# Mutating a minibinder against a DUF397 domain-containing protein

The target is a DUF397 domain-containing protein from Actinomycetes.

Target sequence: MIGNDGLQWRKAAASSGNGSCVELAPGLAGSVYMRDSKDPQGPVLTFTRKEIAAFLEGARGGEFDDLA

Starting minibinder sequence: SAELRATENELGELQTGKLIVKMFIAFLPMKIRLDRRDVRRYRREGDLAEARETQDAVERLTRNLPELKPMLKKIKRQEAATAAKLARVRAANQ

Folding the sequences together gives this model.
């Protein structure tokens, strides 16, 4: 889904609609943006691809399983 | 019914987003601490470009962190409202 800012925002899996959810978009220079999909004019958090990769590696390693 | 499926899908979407935000709340303080350690090491070793790049990341992640808890709170409110709606929709379909 392309937002008003021209970015390709992706919601979490099974995302279909009107609920608040986290979405991510690739940006320039290896950046990744994160926002609440129901607040597209709200805060946009900026990460690098390396930071997202570290997060995903921790998640795959079970570091956050207690939160599920 | 279409309304039942849509409400179930919305609740699942909110629960997934809630989990993602909770994981970032746990992750970012850890990542910030590790990056601060790396800044100190790079400075000791004279790797000043790496130290500057890592310090910039510390500052950016530190600015990101306080946005996550309000985001989680909003998702939790919407989750509660959608769960209540789901209960009503389920009752109406019996």
């Amino acid at each position: 889904m392309i937002g008003n800012d021209g970015l390709q925002w992706r919601k979490a899996a099974a995302s279909s609609g009107n609920g608040s959810c986290v979405e991510l978009a690739p940006g320039l220079a290896g950046s990744v943006y994160m926002r609440d999909s129901k607040d597209p004019q709200g805060p946009v958090l900026t990460f690098t691809r390396k930071e997202i990769a570290a997060f995903l590696e921790g998640a795959r390693g079970g570091e956050f399983d207690d939160l599920a | 019914s279409a309304e039942l499926r849509a409400t179930e899908n919305e609740l699942g979407e909110l629960q997934t987003g809630k989990l993602i935000v909770k994981m970032f709340i746990a992750f970012l303080p850890m990542k910030i601490r590790l990056d601060r350690r790396d800044v100190r090491r790079y400075r000791r070793e004279g790797d000043l470009a790496e130290a500057r790049e890592t310090q910039d990341a510390v500052e950016r992640l530190t600015r990101n962190l306080p946005e996550l808890k309000p985001m989680l709170k909003k998702i939790k409110r919407q989750e509660a409202a959608t769960a209540a709606k789901l209960a009503r929709v389920r009752a109406a379909n019996q």

All structures and changes in binding described here are computed, and none has been confirmed by measurement.

## Trial 1: F27Y

F27Y, in the binder's first helix, is predicted to weaken binding, so the starting design remains the parent. Phe27 sits against the target's helical residues Ala54, Phe55 and Phe64. Tyrosine keeps both aromatic neighbours and hydrogen-bonds to the backbone of target Glu51, but loses Ala54. The new bond may not repay the cost of fitting a hydroxyl into this greasy patch.

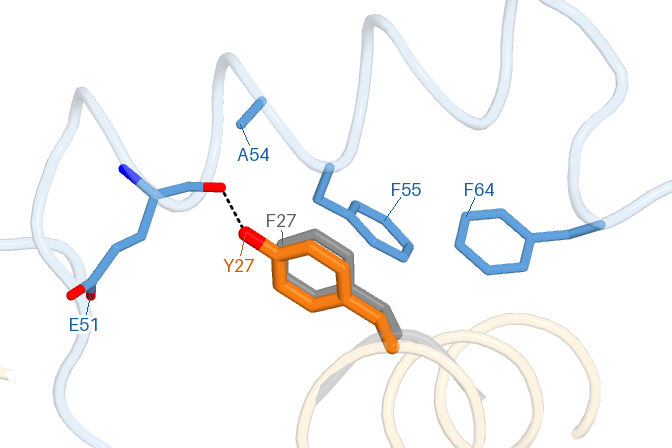
F27Y, with the old side chain in gray, the new one in orange, and target Glu51, Ala54, Phe55 and Phe64 in blue. In every panel, a dashed line is a polar contact in that particular model; the text goes by what most predictions agree on, which may be fewer bonds.

## Trial 2: A26V

With A26V, one position earlier, computed binding goes up, and this variant becomes the parent. Both side chains touch target Phe64, and valine's extra methyl groups probably cover the ring better. Farther away, binder Glu13 trades target Ser15 for a backbone hydrogen bond with Cys21 and a salt bridge with Lys38, which binder Leu14 now also touches. These shifts may contribute too.

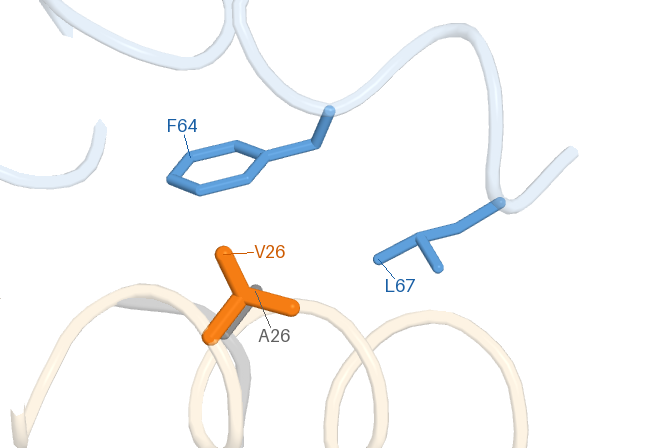
A26V beside target Phe64 and Leu67.

## Trial 3: A57V

A57V, in the second helix, comes out far behind in the prediction and is dropped. Ala57 only grazes target Glu51, and the valine variant cannot be placed reliably on the target, so contacts offer little explanation. Perhaps a branched side chain is too bulky here, or valine's lower helix propensity unsettles the binder.

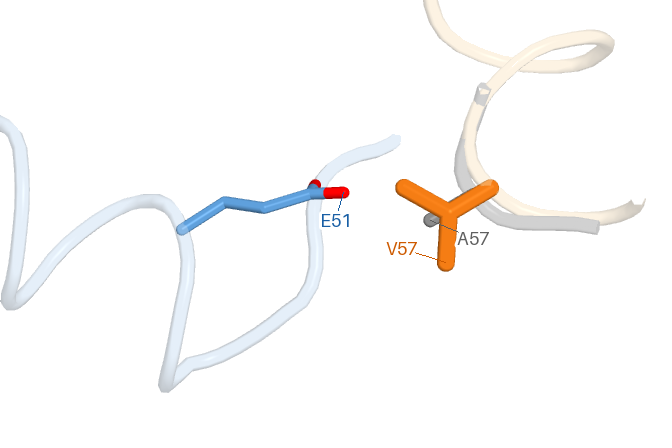
A57V with target Glu51.

## Trial 4: R60I

Computed binding falls steeply with R60I, and the parent keeps its arginine. From the second helix, Arg60 lies against target Thr46, hydrogen-bonds to its backbone and forms a salt bridge with target Glu51. The variant yields no trustworthy model of the complex, so the cause is uncertain. One possibility is that a branched hydrocarbon fits poorly beside these polar groups.

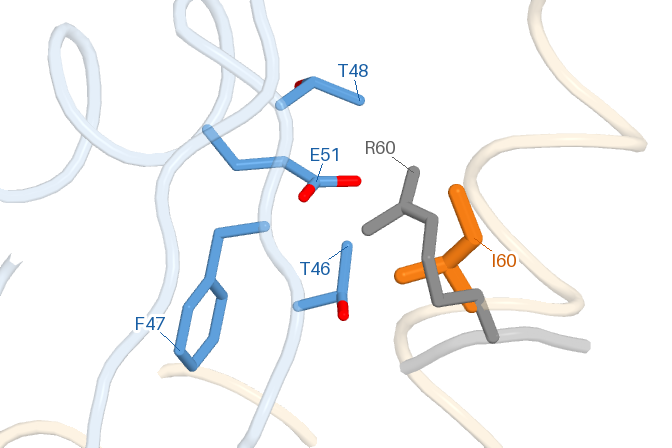
R60I near target Thr46, Phe47, Thr48 and Glu51.

## Trial 5: I20K

The first-helix mutation I20K is predicted to diminish binding greatly and is set aside. Ile20 rests on target Ala12 and Val22, a small nonpolar surface. With lysine, the binder has no well-defined position on the target. The likely problem is burying a charge, since neither of those side chains can replace the water that lysine would give up.

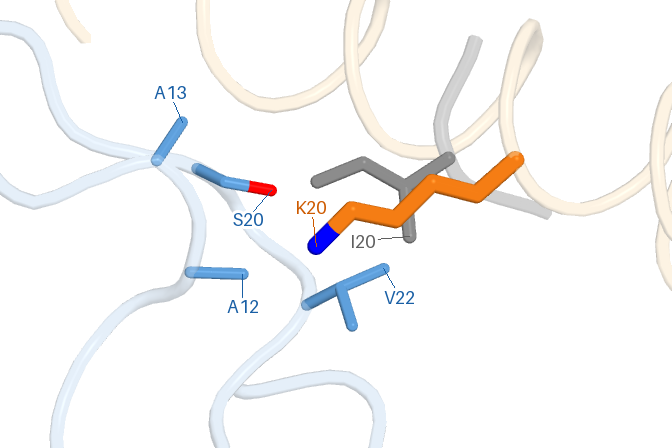
I20K laid onto the parent's pose, with target Ala12, Ala13, Ser20 and Val22.

## Trial 6: E13Q

E13Q, earlier in the first helix, sends computed binding sharply down, so Glu13 stays. The glutamate pairs with target Lys11 and Lys38, touches Gly19 and Ser20, and makes a backbone hydrogen bond with Cys21. Glutamine has only a hydrogen bond to the backbone of target Gly19, and binder Leu14 loses target Lys38. As the two side chains are nearly the same size, removing the negative charge near these lysines is the likeliest cause.

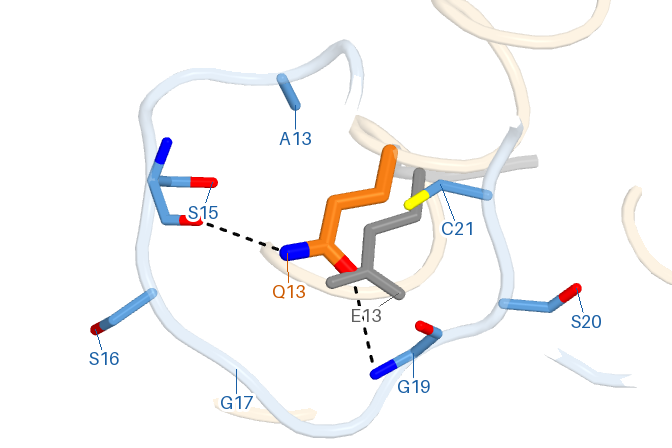
E13Q along the target stretch containing Ala13, Ser15, Gly19, Ser20 and Cys21.

## Trial 7: L19I

Predicted binding is about the same after L19I, and the parent is retained. Leu19, in the first helix, contacts Leu67 and Ala68 at the target's C-terminus, whereas isoleucine reaches only Ala68. This edge of the interface seems to accept either hydrophobic shape, perhaps because binder Met23 also covers target Leu67.

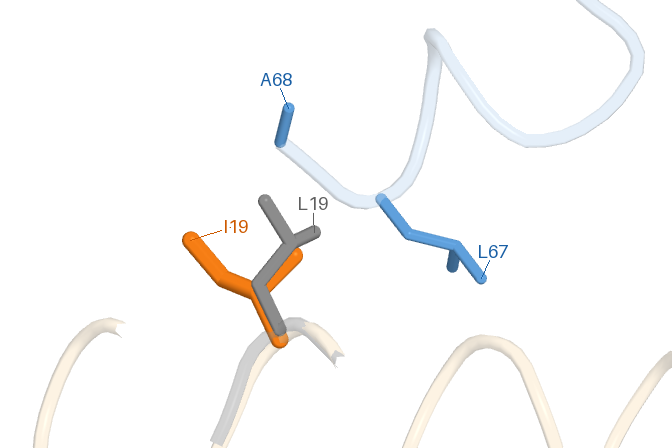
L19I next to target Leu67 and Ala68.

## Trial 8: N64M

N64M, in the second helix, is predicted to weaken binding severely and is not kept. Asn64 leans on target Leu45 and hydrogen-bonds to the backbone of Thr46, on a strand. The methionine variant has no dependable bound arrangement to inspect. A longer, nonpolar side chain might crowd the strand and shield its backbone from water.

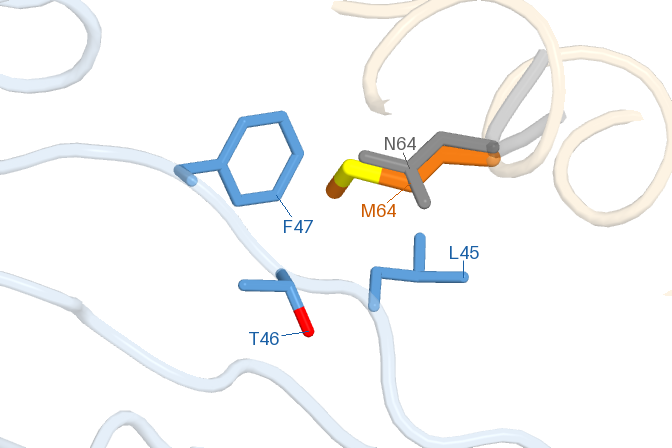
N64M superimposed on the parent's pose, with target Leu45, Thr46 and Phe47.

## Trial 9: N64E

At the same position, N64E comes out behind in the prediction, leaving Asn64 in place. Glutamate preserves the contact with target Leu45 and the bond to the Thr46 backbone, and adds packing against Thr46, so the local contacts do not explain the decline. Elsewhere, binder Gln78 gains target Lys38, while binder Glu13 loses target Gly19, Cys21 and Lys38. Accommodating the longer, charged side chain may shift the binder enough to disturb that distant site.

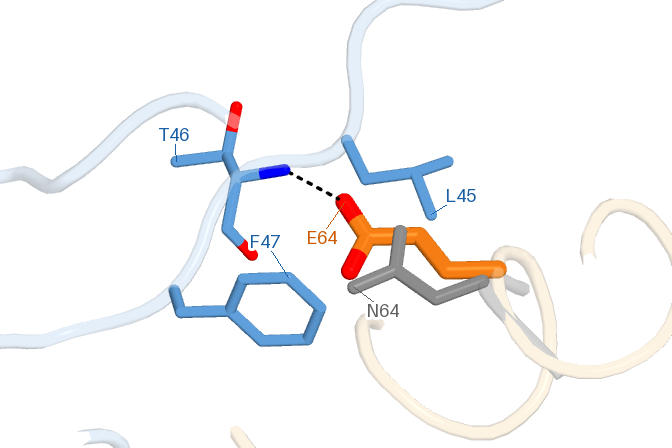
N64E against target Leu45, Thr46 and Phe47.

## Trial 10: L61D

L61D brings a large drop in computed binding and is discarded. Leu61, in the second helix, lies against target Phe47 and Glu51. No reliable complex emerges for the variant, but the chemistry suggests two penalties: aspartate takes hydrophobic cover away from the ring, and it puts a negative charge beside the target's glutamate.

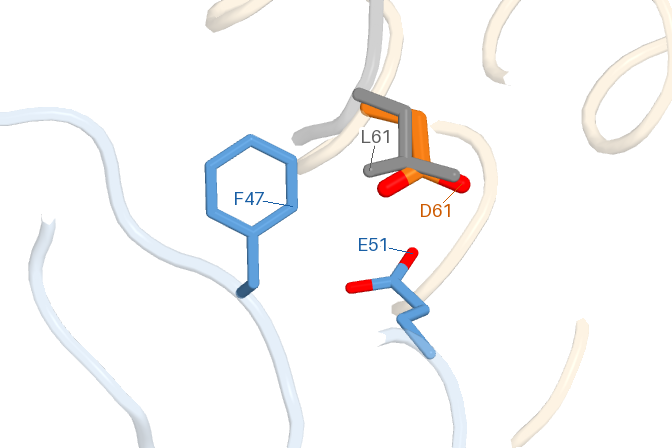
L61D with target Phe47 and Glu51.

## Trial 11: M71W

M71W, farther along the second helix, is predicted to boost binding and joins A26V in the parent. Met71 touches only target Leu45. Tryptophan instead spreads across the target's strand residues Val22, Met34, Arg35 and Asp36, and hydrogen-bonds to Asp36. A broad ring carrying an NH donor plausibly suits this partly nonpolar, partly charged surface.

Binder Lys74 also gains a salt bridge to target Asp36. These additions apparently outweigh the contacts lost between binder Glu13, Leu14 and Gly17 and target Lys38, Cys21 and Ser20, respectively.

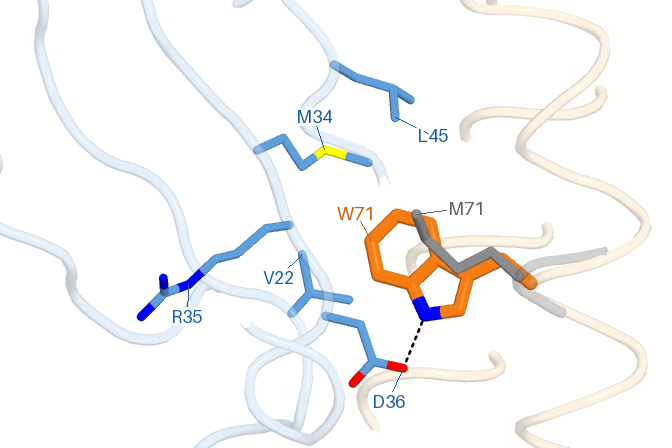
M71W among target Val22, Met34, Arg35, Asp36 and Leu45.

## Trial 12: E13D

E13D leaves computed binding essentially level and is not carried forward. In this parent, Glu13 forms a salt bridge with target Lys11, touches Asn18 and Ser20, and bonds to Cys21 through the backbone. The shorter aspartate lies against target Ala13, Gly19 and Ser20 without the bridge or the bond, and binder Leu14 loses target Lys38. Taken with E13Q, this suggests that negative charge in the region matters more than any particular pairing.

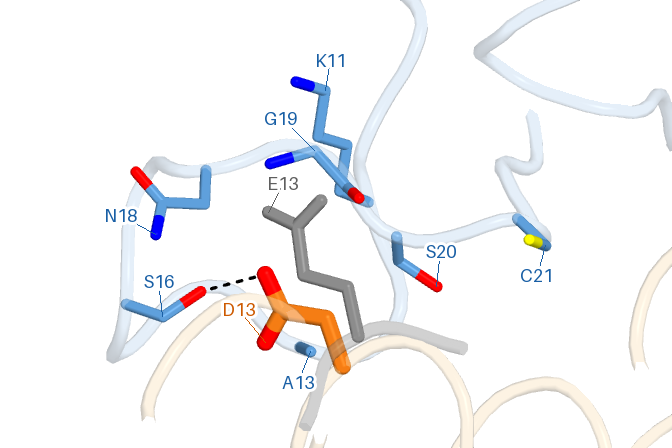
E13D near target Lys11, Ala13, Asn18, Gly19, Ser20 and Cys21.

## Trial 13: N64S

The prediction puts N64S roughly even with the parent, which keeps Asn64. Serine only brushes target Leu45 and Thr46, and lacks asparagine's hydrogen bond to the Thr46 backbone. That bond therefore looks dispensable, at least in this parent. Methionine and glutamate more likely suffer from their added length or their chemistry, while a small, neutral, polar residue is tolerated.

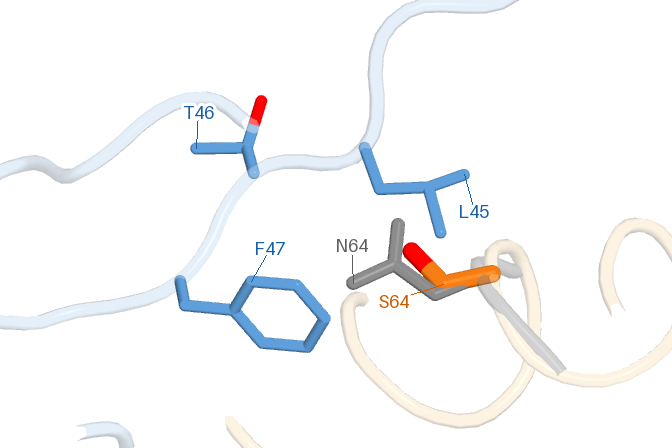
N64S beside target Leu45, Thr46 and Phe47.

## Trial 14: F27E

Computed binding goes down with F27E, so Phe27 remains. Glutamate still reaches target Phe55 and Phe64, but loses Ala54 and brings its charge close to target Glu63. New contacts from binder Glu10 to target Lys38 and from binder Arg60 to target Phe47 do not compensate. As with tyrosine, added polarity seems to suit this patch poorly, and here repulsion probably adds to the cost.

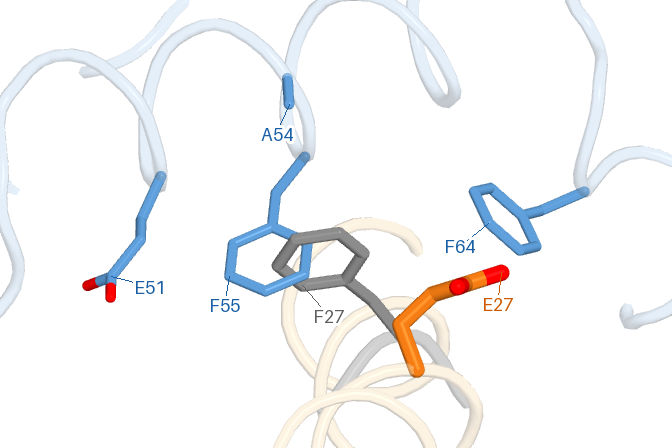
F27E with target Glu51, Ala54, Phe55 and Phe64.

## Trial 15: Q78E

Q78E, late in the second helix, makes little difference to predicted binding and is not adopted. Gln78 has only glancing contact with target Lys38. Glutamate hydrogen-bonds to target Ser20, while binder Leu14 loses its contact with target Lys38. The changes may cancel, or a peripheral hydrogen bond may be worth little in competition with water.

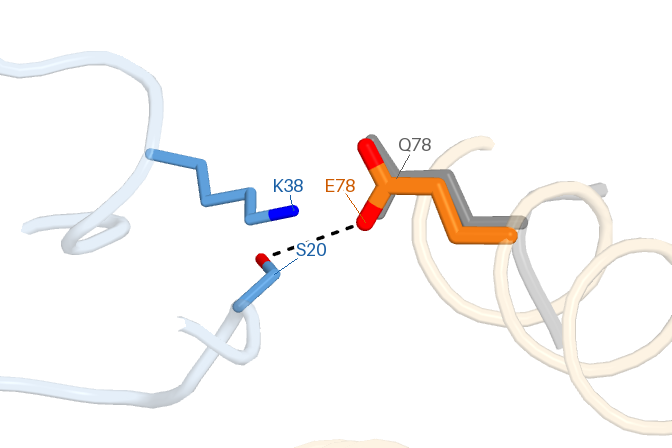
Q78E near target Ser20 and Lys38.

## Trial 16: R60G

With R60G, computed binding holds about steady, and the parent is unchanged. Glycine makes no lasting contact, giving up arginine's interactions with target Thr46 and Glu51, although binder Asn64 now touches target Phe47. Those interactions thus appear unnecessary in this parent. The large predicted loss with R60I more plausibly reflects what isoleucine introduces than the absence of arginine.

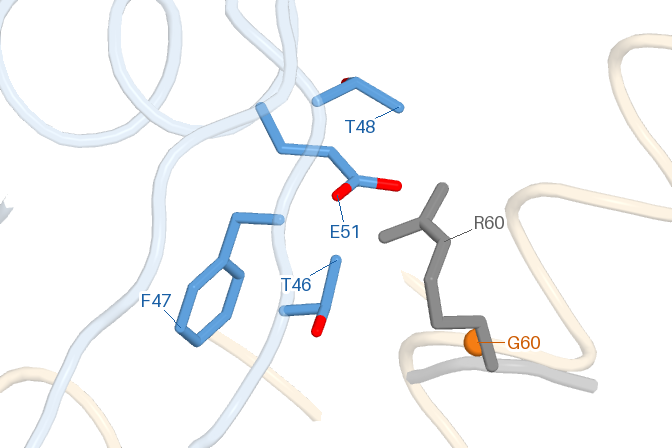
R60G alongside target Thr46, Phe47, Thr48 and Glu51.

## The final design: A26V and M71W

The best design carries A26V and M71W. It comes out far ahead of the starting design in the prediction, and its interface is modelled with confidence.

Final sequence: SAELRATENELGELQTGKLIVKMFIVFLPMKIRLDRRDVRRYRREGDLAEARETQDAVERLTRNLPELKPWLKKIKRQEAATAAKLARVRAANQ

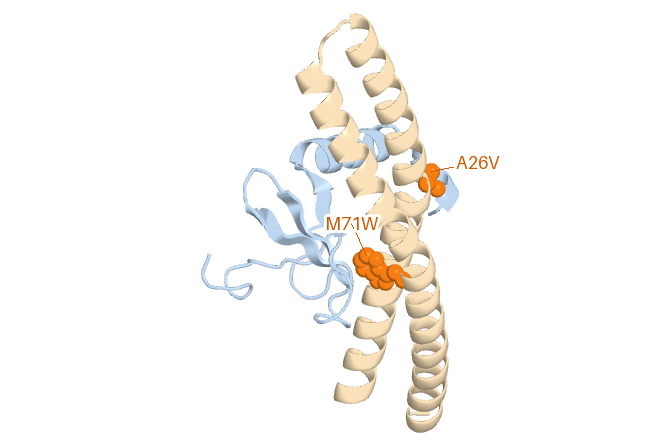
The whole final complex, with the target in pale blue, the binder in pale orange, and the side chains from A26V and M71W as orange spheres.

## What this target wants from a binder

The predictions favor a continuous hydrophobic face. Binder Met23, Val26 and Phe27 gather around target Phe64, with Met23 and Phe27 also reaching Phe55. Valine does better than alanine at binder position 26, and phenylalanine better than tyrosine or glutamate at 27. Binder Ile20 covers target Ala12 and Val22, while binder Phe24, Leu28 and Leu61 meet target Phe47. The roles of Met23, Phe24 and Leu28 rest on modelled contacts alone, since no trial changes them.

Over the target's strands, the predictions favor tryptophan at binder position 71, where it offers a broad ring and a hydrogen bond to target Asp36. Near the target's Lys11 loop, they favor an acidic residue at binder position 13, either glutamate or aspartate. Binder position 64 does best with a short, neutral, polar side chain, and positions 19 and 78 tolerate the conservative changes tried.

On the same computed evidence, the things to avoid in the binder are charges like those tried at 20, 27 and 61, loss of the charge at 13, longer side chains at 64, and beta-branched residues at 57 and 60. A salt bridge or hydrogen bond in a model need not be essential: those made by binder Arg60 or Asn64 can be given up for a small side chain with little change in predicted binding.